Shaping a nanobody against a bacterial ArsR-type protein

The target is a bacterial HTH arsR-type domain-containing protein: MQQHATDTRLSADQASSLLKALADPTRQRILLQLGKGERCVCDLTSDLDLAQSKLSFHLRVLKESGLVSDRQSGRWIYYRLEPLMIRDLETWLSDLRRHCSTAAAPCCD

The starting nanobody, numbered sequentially along its chain, is: EVQLVESGGGLVQAGESLRLSCAASGSLSSEYIFGWYRQPPGKQREGVAAIFWFGITDYAESVKGRFAISKANAKNTVYLQMNSLRPEDTAVYYCKVEDEDGEYWGQGTQVTVSS

The two are predicted to dock like this:
């Protein structure tokens, strides 16, 4: 995953990958917890009532999609949402909405 | 139940290329991660490359720019293209598939890079 500077436009492939990463109920539960702030793996395991191996699979998916990042502090691993990636997805959705009310051109005669 | 069979290993000289294949049979979960791992002589198994069902790939730093993972969905086959091979790439290469419930491993294929 690259750091965003000023280029926020997602490609169709990037948007598809983010949407697929979001589409799972377990990952949505993880993201809702991380929406409250950074959390360590042990708190996520406990709060979500998930086996650690199952949580690790879903966190790896979220991390590789760019929606979350991790940091290690001592023996603890902490996860957080990536706000720039969330903003990129918001922009992508806003672009879909922007011109949806445009009337169709007349059919060719 | 998933079974994985690797092929394409062999002996090559430094700077040459090889392509490994991993054929999967059985029922795959809809959300899976395929990976290539390797075990160099006398060392622990290490990750090499991964591909997610949605197409994102990940690589170990030591192979970035030289190795490429890809998947042929119609054949349930994952490939590892290994370019600019070095003697330190010598290892048994293993294919793995995992989902939220577990993982399956192949038998391994030997890659030896001489000189």
């Amino acid at each position: 995953m690259q750091q965003h500077a000023t280029d926020t436009r997602l490609s169709a492939d990037q948007a598809s990958s983010l949407l697929k990463a979001l589409a799972d109920p377990t990952r949505q539960r993880i993201l809702l917890q991380l929406g409250k702030g950074e959390r360590c793996v042990c708190d996520l395991t406990s709060d979500l009532d998930l086996a650690q191996s199952k949580l690790s699979f879903h966190l790896r998916v979220l991390k590789e999609s760019g929606l979350v990042s991790d940091r290690q502090s001592g023996r603890w691993i902490y996860y957080r949402l990536e706000p720039l990636m969330i903003r990129d997805l918001e922009t992508w959705l806003s672009d879909l909405r922007r011109h949806c009310s445009t009337a169709a051109a007349p059919c060719c005669d | 139940e998933v079974q994985l069979v690797e092929s394409g290993g062999g002996l090559v000289q430094a700077g040459e290329s090889l392509r490994l294949s991993c054929a999967a049979s059985g029922s795959l979960s809809s959300e899976y991660i395929f990976g290539w791992y390797r075990q160099p002589p006398g060392k622990q198994r290490e990750g090499v490359a991964a591909i997610f069902w949605f197409g994102i790939t990940d690589y170990a730093e030591s192979v970035k720019g030289r190795f490429a993972i890809s998947k042929a969905n119609a054949k349930n086959t994952v490939y590892l293209q290994m370019n600019s091979l070095r003697p330190e790439d010598t290892a048994v290469y293993y294919c793995k598939v995992e989902d939220e419930d577990g993982e399956y491993w192949g038998q391994g294929t030997q890659v030896t890079v001489s000189s």

Every structure and outcome here is a computed prediction, not a laboratory measurement.

What happens with arginine in place of the binder's Glu31, tyrosine in place of Phe54 and serine in place of Asp58? Glu31, in CDR1, forms a salt bridge with target Arg27 near target Asp24. In CDR2, Phe54 rests on target Ser17, Lys20 and Val61, and Asp58 lies against target Glu64. The result is a large predicted loss, with no reliable placement of the binder. Arginine facing Arg27 could turn attraction into repulsion, though any of the three replacements may contribute.

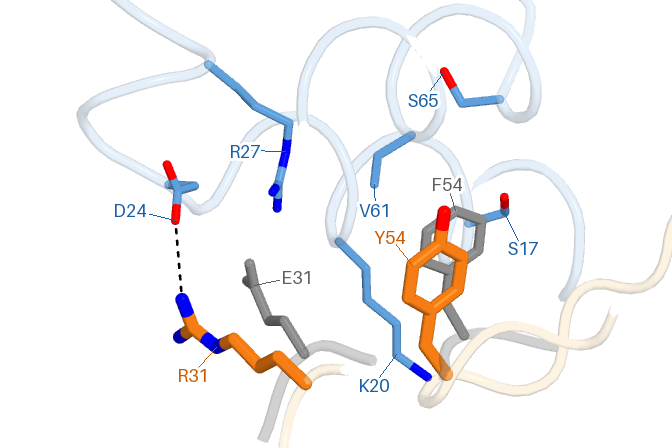
Tyrosine in place of Phe54 and arginine in place of Glu31, with old side chains gray, new ones orange and target residues, including Lys20, Arg27 and Val61, blue. The close-ups each come from a single predicted structure, whose polar contacts are dashed; the text counts only contacts that most of the models share.

How does the binder fare with tryptophan in place of Phe52 and asparagine in place of Asp99? Phe52, in CDR2, lies across Arg60, Val61 and Glu64 on a target helix, while Asp99, in CDR3, only grazes target Phe57. This variant is predicted to bind far worse, and its position on the target is uncertain. The larger ring may not fit.

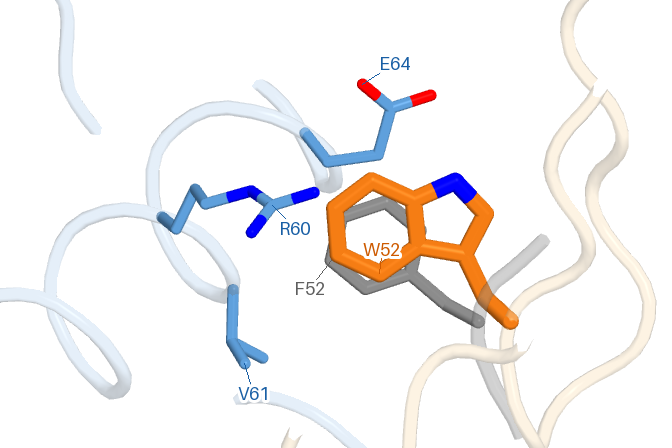
Tryptophan in place of Phe52, beside target Arg60, Val61 and Glu64.

What about tyrosine in place of Glu100 and proline in place of Asp101, both in CDR3? Glu100 lies against target Lys54, Phe57 and His58 and hydrogen bonds to the histidine, while Asp101 pairs with Lys54. The round is expected to hurt badly, and no dependable complex emerges. Removing both acids probably leaves this positive patch without a partner.

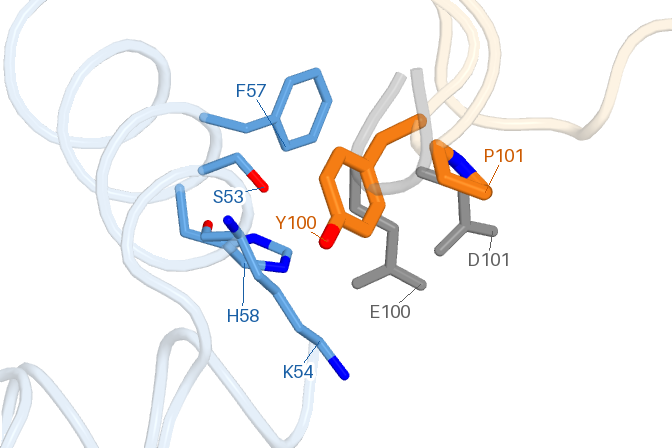
Tyrosine in place of Glu100 and proline in place of Asp101, near target Lys54, Phe57 and His58.

What follows from methionine in place of Ile56, tryptophan in place of Glu98 and glutamine in place of Asp99? Ile56, in CDR2, touches target Ser17 and Glu64. Glu98, in CDR3, contacts target Phe57 and bridges to Arg60, and Asp99 is peripheral. This is expected to be a stronger binder, and it becomes the working design with all three replacements. Met56 and Gln99 behave like their predecessors, while Trp98 spreads over target Ser56, Phe57 and Arg60. Binder Asp58 takes over the salt bridge, and binder Lys96 no longer sits near the like-charged Arg60. Broader packing with the charge pairing preserved is a plausible explanation.

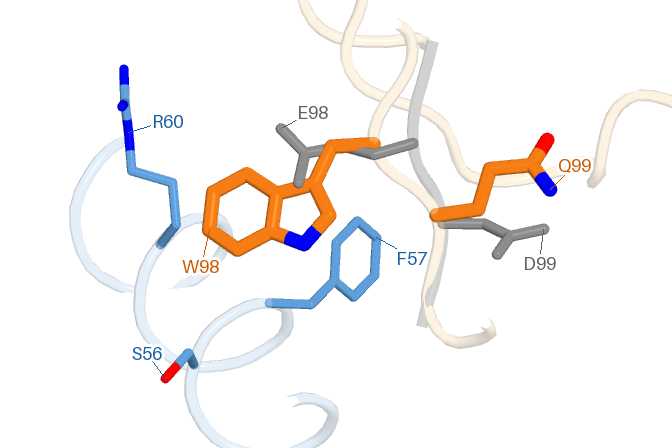
Tryptophan in place of Glu98 and glutamine in place of Asp99, with target Ser56, Phe57 and Arg60.

Now what of serine in place of Trp98 and glutamine in place of Glu100? The tryptophan covers target Ser56, Phe57 and Arg60, and the glutamate reaches Lys54, Phe57 and His58. Together the replacements are predicted to diminish binding sharply. Gln100 keeps the hydrogen bond to His58, but Ser98 scarcely reaches Phe57 and the binder's Asp58 loses its salt bridge. Uncovering Phe57 probably matters.

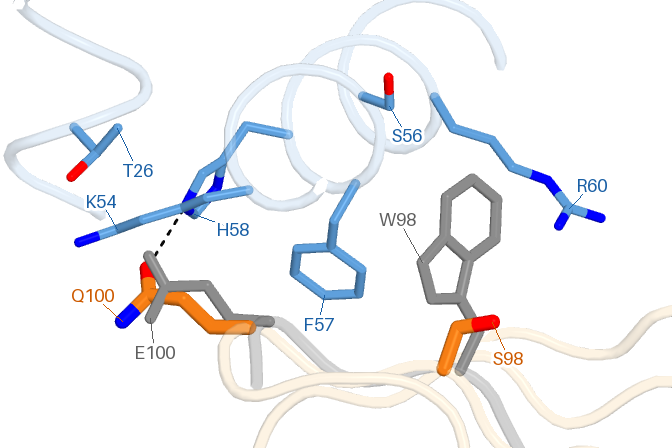
Serine in place of Trp98 and glutamine in place of Glu100, near target Phe57, His58 and Arg60.

Where does the working design go with proline in place of Ser29, serine in place of Glu31 and proline in place of Glu100? Ser29, in CDR1, has no lasting contact, whereas the glutamates engage target Arg27 and His58 respectively. A large predicted loss follows, without a trustworthy binding arrangement. Two acids are gone and two loops are constrained by proline, so the cause is hard to assign.

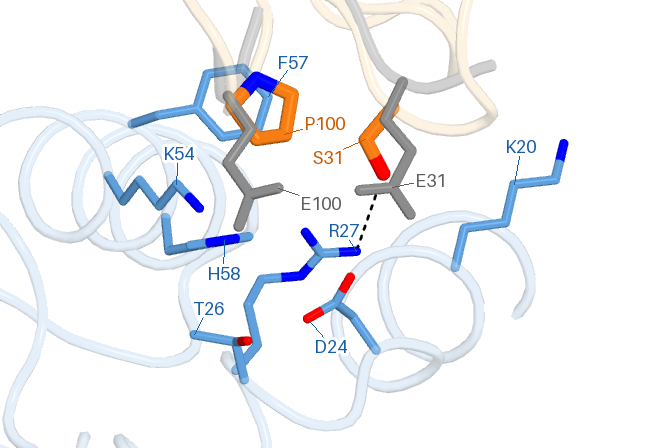
Serine in place of Glu31 and proline in place of Glu100, with target Arg27, Lys54 and His58.

What do leucine in place of Phe52 and isoleucine in place of Trp53 do in CDR2? Phe52 touches target Arg60, Val61 and Glu64, and Trp53 touches target Arg27 and Val61. Predicted binding is about the same, so the working design stays. Leu52 keeps only Glu64, but Ile53 settles against Phe57, Arg60 and Val61, with a backbone hydrogen bond to Glu64. One hydrophobic residue seems to cover the surface its neighbor vacates.

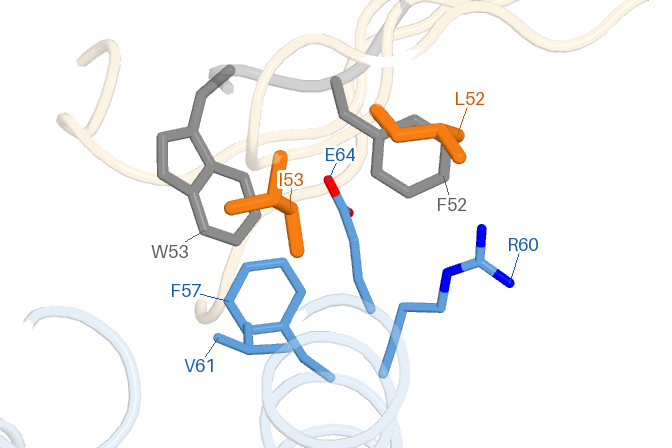
Leucine in place of Phe52 and isoleucine in place of Trp53, with the old binder laid onto the new pose by target Phe57, Arg60, Val61 and Glu64.

How about phenylalanine in place of Trp53, asparagine in place of Asp58 and glutamate in place of Trp98? Trp53 meets target Arg27 and Val61, Asp58 pairs with target Arg60 close to Glu64, and Trp98 covers Ser56, Phe57 and Arg60. Little change is predicted, and the replacements are not kept. Phe53 retains Val61, Asn58 hydrogen bonds to Glu64, and Glu98 supplies the bridge to Arg60. Relief of the repulsion with Glu64 may offset the lost packing.

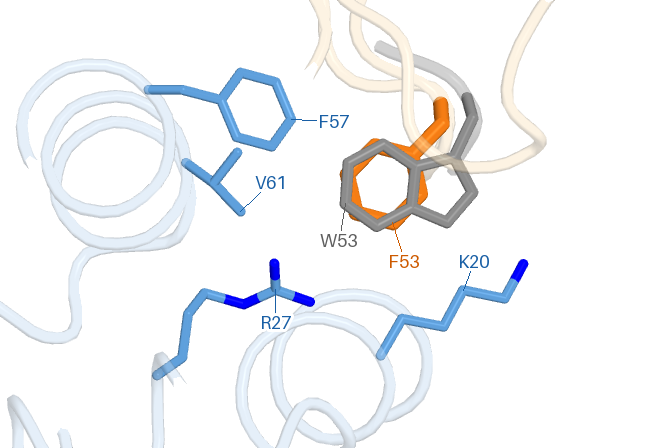
Phenylalanine in place of Trp53, among target Lys20, Arg27, Phe57 and Val61.

What comes of arginine in place of Glu31 and alanine in place of Asp58? These acids form salt bridges with target Arg27 and Arg60 respectively. The variant is expected to be a much weaker binder and cannot be placed with confidence. Both bridging groups are gone, and a positive charge at position 31 again seems a poor match for Arg27.

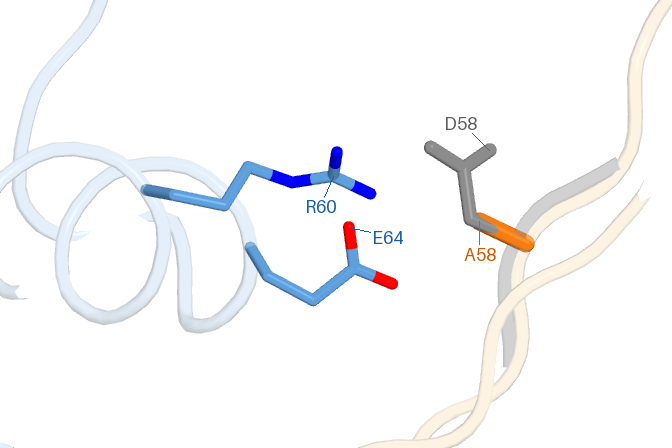
Alanine in place of Asp58, with the variant laid onto the earlier design's pose near target Arg60 and Glu64.

What is the effect of leucine in place of Ile33, lysine in place of Phe52 and asparagine in place of Thr57? Ile33, in CDR1, contacts target Phe57 and Arg60. Phe52 spans Arg60, Val61 and Glu64, and Thr57, in CDR2, just brushes Glu64. The round is expected to hurt considerably. Leu33 keeps the same partners and Asn57 has no stable contact, while Lys52 touches only Glu64. A positive side chain probably substitutes poorly for a ring beside Arg60 and Val61.

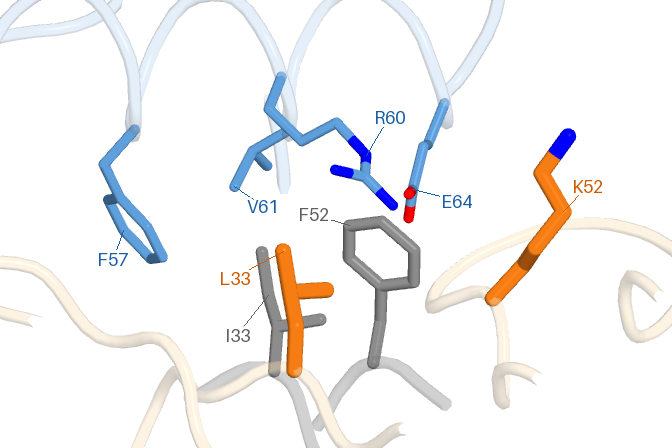
Leucine in place of Ile33 and lysine in place of Phe52, with target Phe57, Arg60, Val61 and Glu64.

What if the binder has aspartate in place of Glu31 and tyrosine in place of Trp98? Glu31 pairs with target Arg27, and Trp98 lies over target Ser56, Phe57 and Arg60. It is predicted to bind worse. Asp31 preserves its salt bridge, and Tyr98 contacts Phe57 and hydrogen bonds to its backbone. However, binder positions 52, 58 and 98 all lose their hold on Arg60, which may explain the decline.

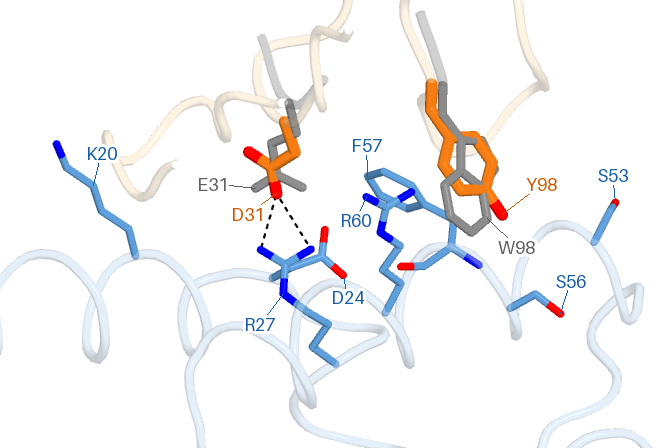
Tyrosine in place of Trp98 and aspartate in place of Glu31, near target Arg27, Phe57 and Arg60.

How do methionine in place of Trp53 and glutamate in place of Asp58 compare? Trp53 leans on target Arg27 and Val61, while Asp58 sits by target Arg60 and Glu64. This pair brings a predicted loss. Glu58 has the same attraction and repulsion as before, but Met53 keeps only Val61, and binder Phe52 slips off that valine. Thinner packing there is a possible cause.

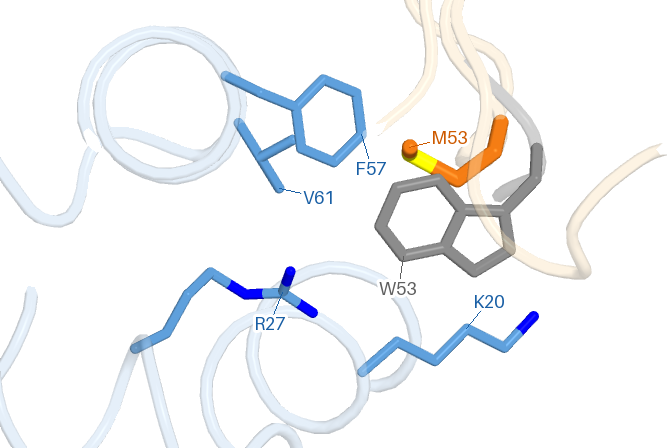
Methionine in place of Trp53, with target Lys20, Arg27, Phe57 and Val61.

What changes with isoleucine in place of Leu28, asparagine in place of Asp58 and proline in place of Glu100? Leu28, in CDR1, has no regular target contact, Asp58 bridges to target Arg60, and Glu100 meets target Lys54, Phe57 and His58. The combination is predicted to diminish binding. Ile28 remains uninvolved, Asn58 hydrogen bonds to Glu64, and Pro100 touches Phe57 while its backbone bonds to target Ser53. These contacts apparently do not repay the loss of those with Arg60, Lys54 and His58.

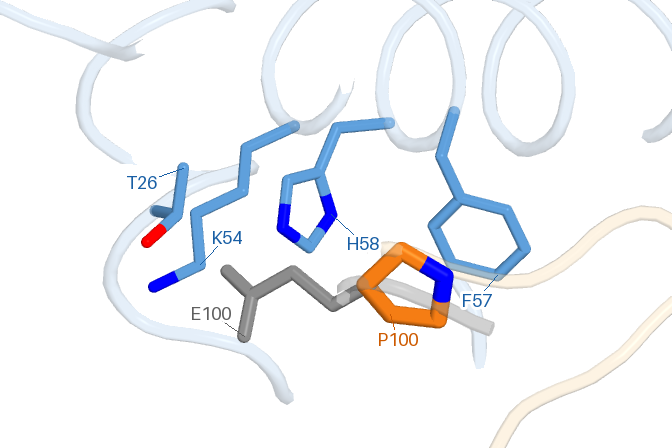
Proline in place of Glu100, near target Lys54, Phe57 and His58.

And histidine in place of Phe52, with tyrosine in place of Thr57? Phe52 rests on target Arg60, Val61 and Glu64, while Thr57 hardly reaches Glu64. A much weaker binder is expected. Tyr57 finds no consistent partner, and His52 retains only Glu64. The smaller, more polar ring probably suits Val61 and the hydrocarbon stem of Arg60 less well.

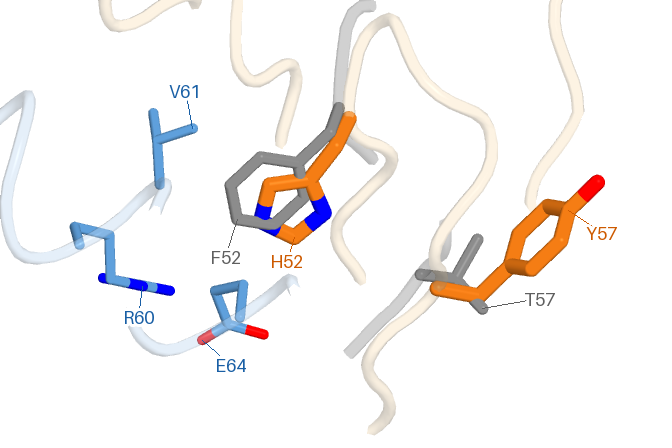
Histidine in place of Phe52 and tyrosine in place of Thr57, beside target Arg60, Val61 and Glu64.

What results from aspartate in place of Glu31 and phenylalanine in place of Trp53? Glu31 pairs with target Arg27 near Asp24, and Trp53 contacts target Arg27 and Val61. They are predicted to boost binding, and both enter the working design. Asp31 holds the salt bridge, Phe53 lies on Lys20 and Val61, and binder Phe54 extends to target Glu64 and Ser65. The smaller ring may let CDR2 seat more closely. Each replacement has appeared before in other company without a gain, so neither can be credited alone.

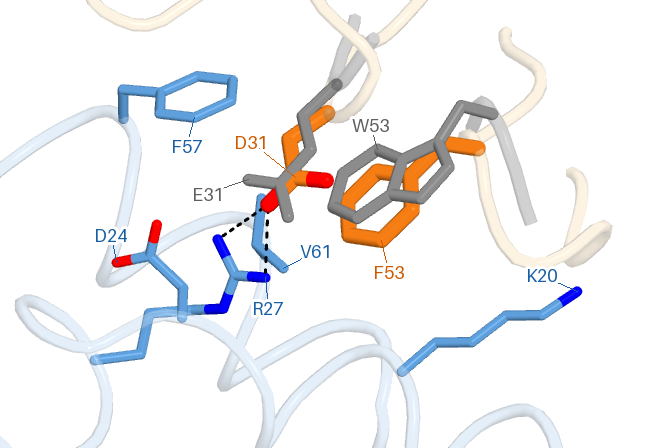
Aspartate in place of Glu31 and phenylalanine in place of Trp53, with target Lys20, Asp24, Arg27 and Val61.

How does this working design respond to serine in place of Asp31, threonine in place of Asp58 and glutamate in place of Trp98? The aspartates pair with target Arg27 and Arg60, and Trp98 covers Ser56, Phe57 and Arg60. The round is expected to hurt. Ser31 hydrogen bonds to Arg27 and touches Phe57, Thr58 skims Glu64, and Glu98 contacts Phe57 and bridges to Arg60. Losing both the charge pair at Arg27 and the large ring may be responsible.

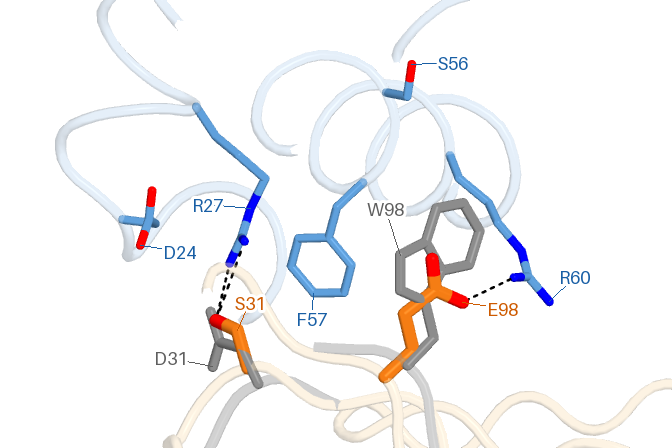
Serine in place of Asp31 and glutamate in place of Trp98, near target Arg27, Phe57 and Arg60.

What about tyrosine in place of Ile33, aspartate in place of Phe54 and asparagine in place of Glu100? Ile33 sits on target Phe57, Arg60 and Val61. Phe54 contacts Ser17, Lys20, Val61, Glu64 and Ser65, with a backbone hydrogen bond to Ser17, and Glu100 bonds to His58. The predicted loss is large, leaving no credible docked structure. Crowding at position 33, or an acid near Val61 and Glu64, could contribute.

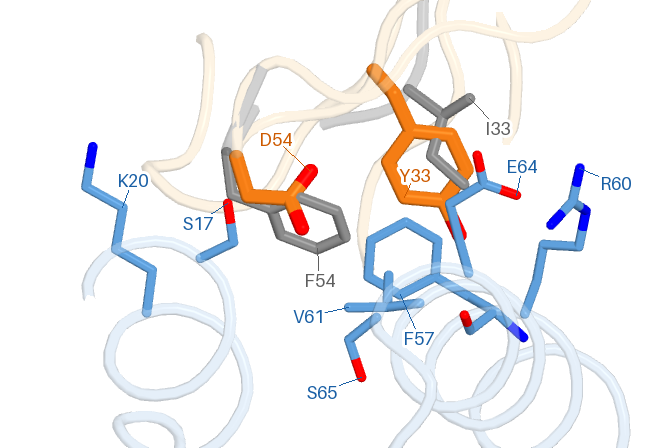
Tyrosine in place of Ile33 and aspartate in place of Phe54, with the variant laid onto the earlier design's pose by target Phe57, Val61 and Glu64.

What happens with serine in place of Asp31, asparagine in place of Asp58 and glutamate in place of Trp98? Again the aspartates bridge to target Arg27 and Arg60, and the tryptophan spans Ser56, Phe57 and Arg60. This variant is predicted to bind worse. Ser31 and Glu98 make the contacts they made alongside threonine, and Asn58 adds a hydrogen bond to Glu64. That bond seems insufficient to make up for the rest, including binder Glu100 leaving Phe57.

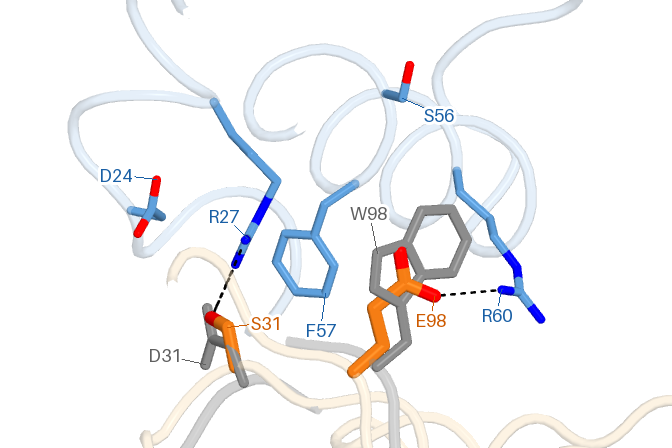
Serine in place of Asp31 and glutamate in place of Trp98, with target Asp24, Arg27, Ser56, Phe57 and Arg60.

How does the binder do with asparagine in place of Asp31 and leucine in place of Phe54? Asp31 pairs with target Arg27, while Phe54 reaches from target Ser17 and Lys20 to Val61, Glu64 and Ser65. A weaker binder is expected. Asn31 offers Arg27 only a hydrogen bond. Leu54 picks up Ala21 but gives up Glu64 and the backbone bond to Ser17. Either the missing charge or the missing ring could account for it.

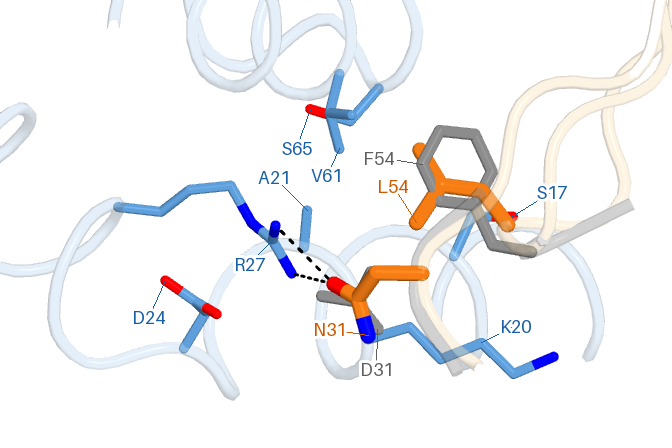
Leucine in place of Phe54 and asparagine in place of Asp31, near target Ser17, Lys20, Arg27 and Val61.

The best design overall carries Asp31, Phe53, Met56, Trp98 and Gln99. It is predicted to bind far better than the start, with moderate confidence in its modelled interface. Its sequence is: EVQLVESGGGLVQAGESLRLSCAASGSLSSDYIFGWYRQPPGKQREGVAAIFFFGMTDYAESVKGRFAISKANAKNTVYLQMNSLRPEDTAVYYCKVWQEDGEYWGQGTQVTVSS

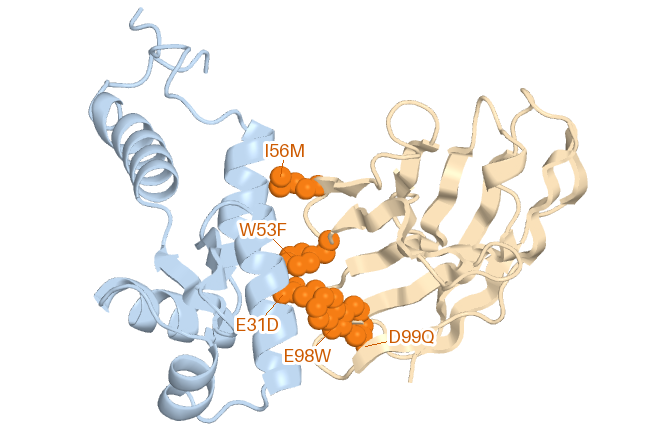
The final complex, with the target pale blue, the binder pale orange and side chains that differ from the start as orange spheres.

Against this target, the predictions favor hydrophobic cover over the helical face bearing Phe57, Arg60 and Val61. Binder Ile33, Phe52 and Trp98 provide it, while Phe53 and Phe54 extend it toward target Lys20 and Ser17, and Met56 rests on target Glu64. Around that core they favor acids: binder Asp31 facing Arg27, Glu100 and Asp101 toward Lys54 and His58, and an acid at position 58 or 98 to pair with Arg60.

They disfavor arginine at binder position 31, bulkier or polar residues at 52, replacing Phe54 or Glu100, and shrinking Trp98 without compensation. Because every round combines replacements, these preferences are inferences from the overall pattern.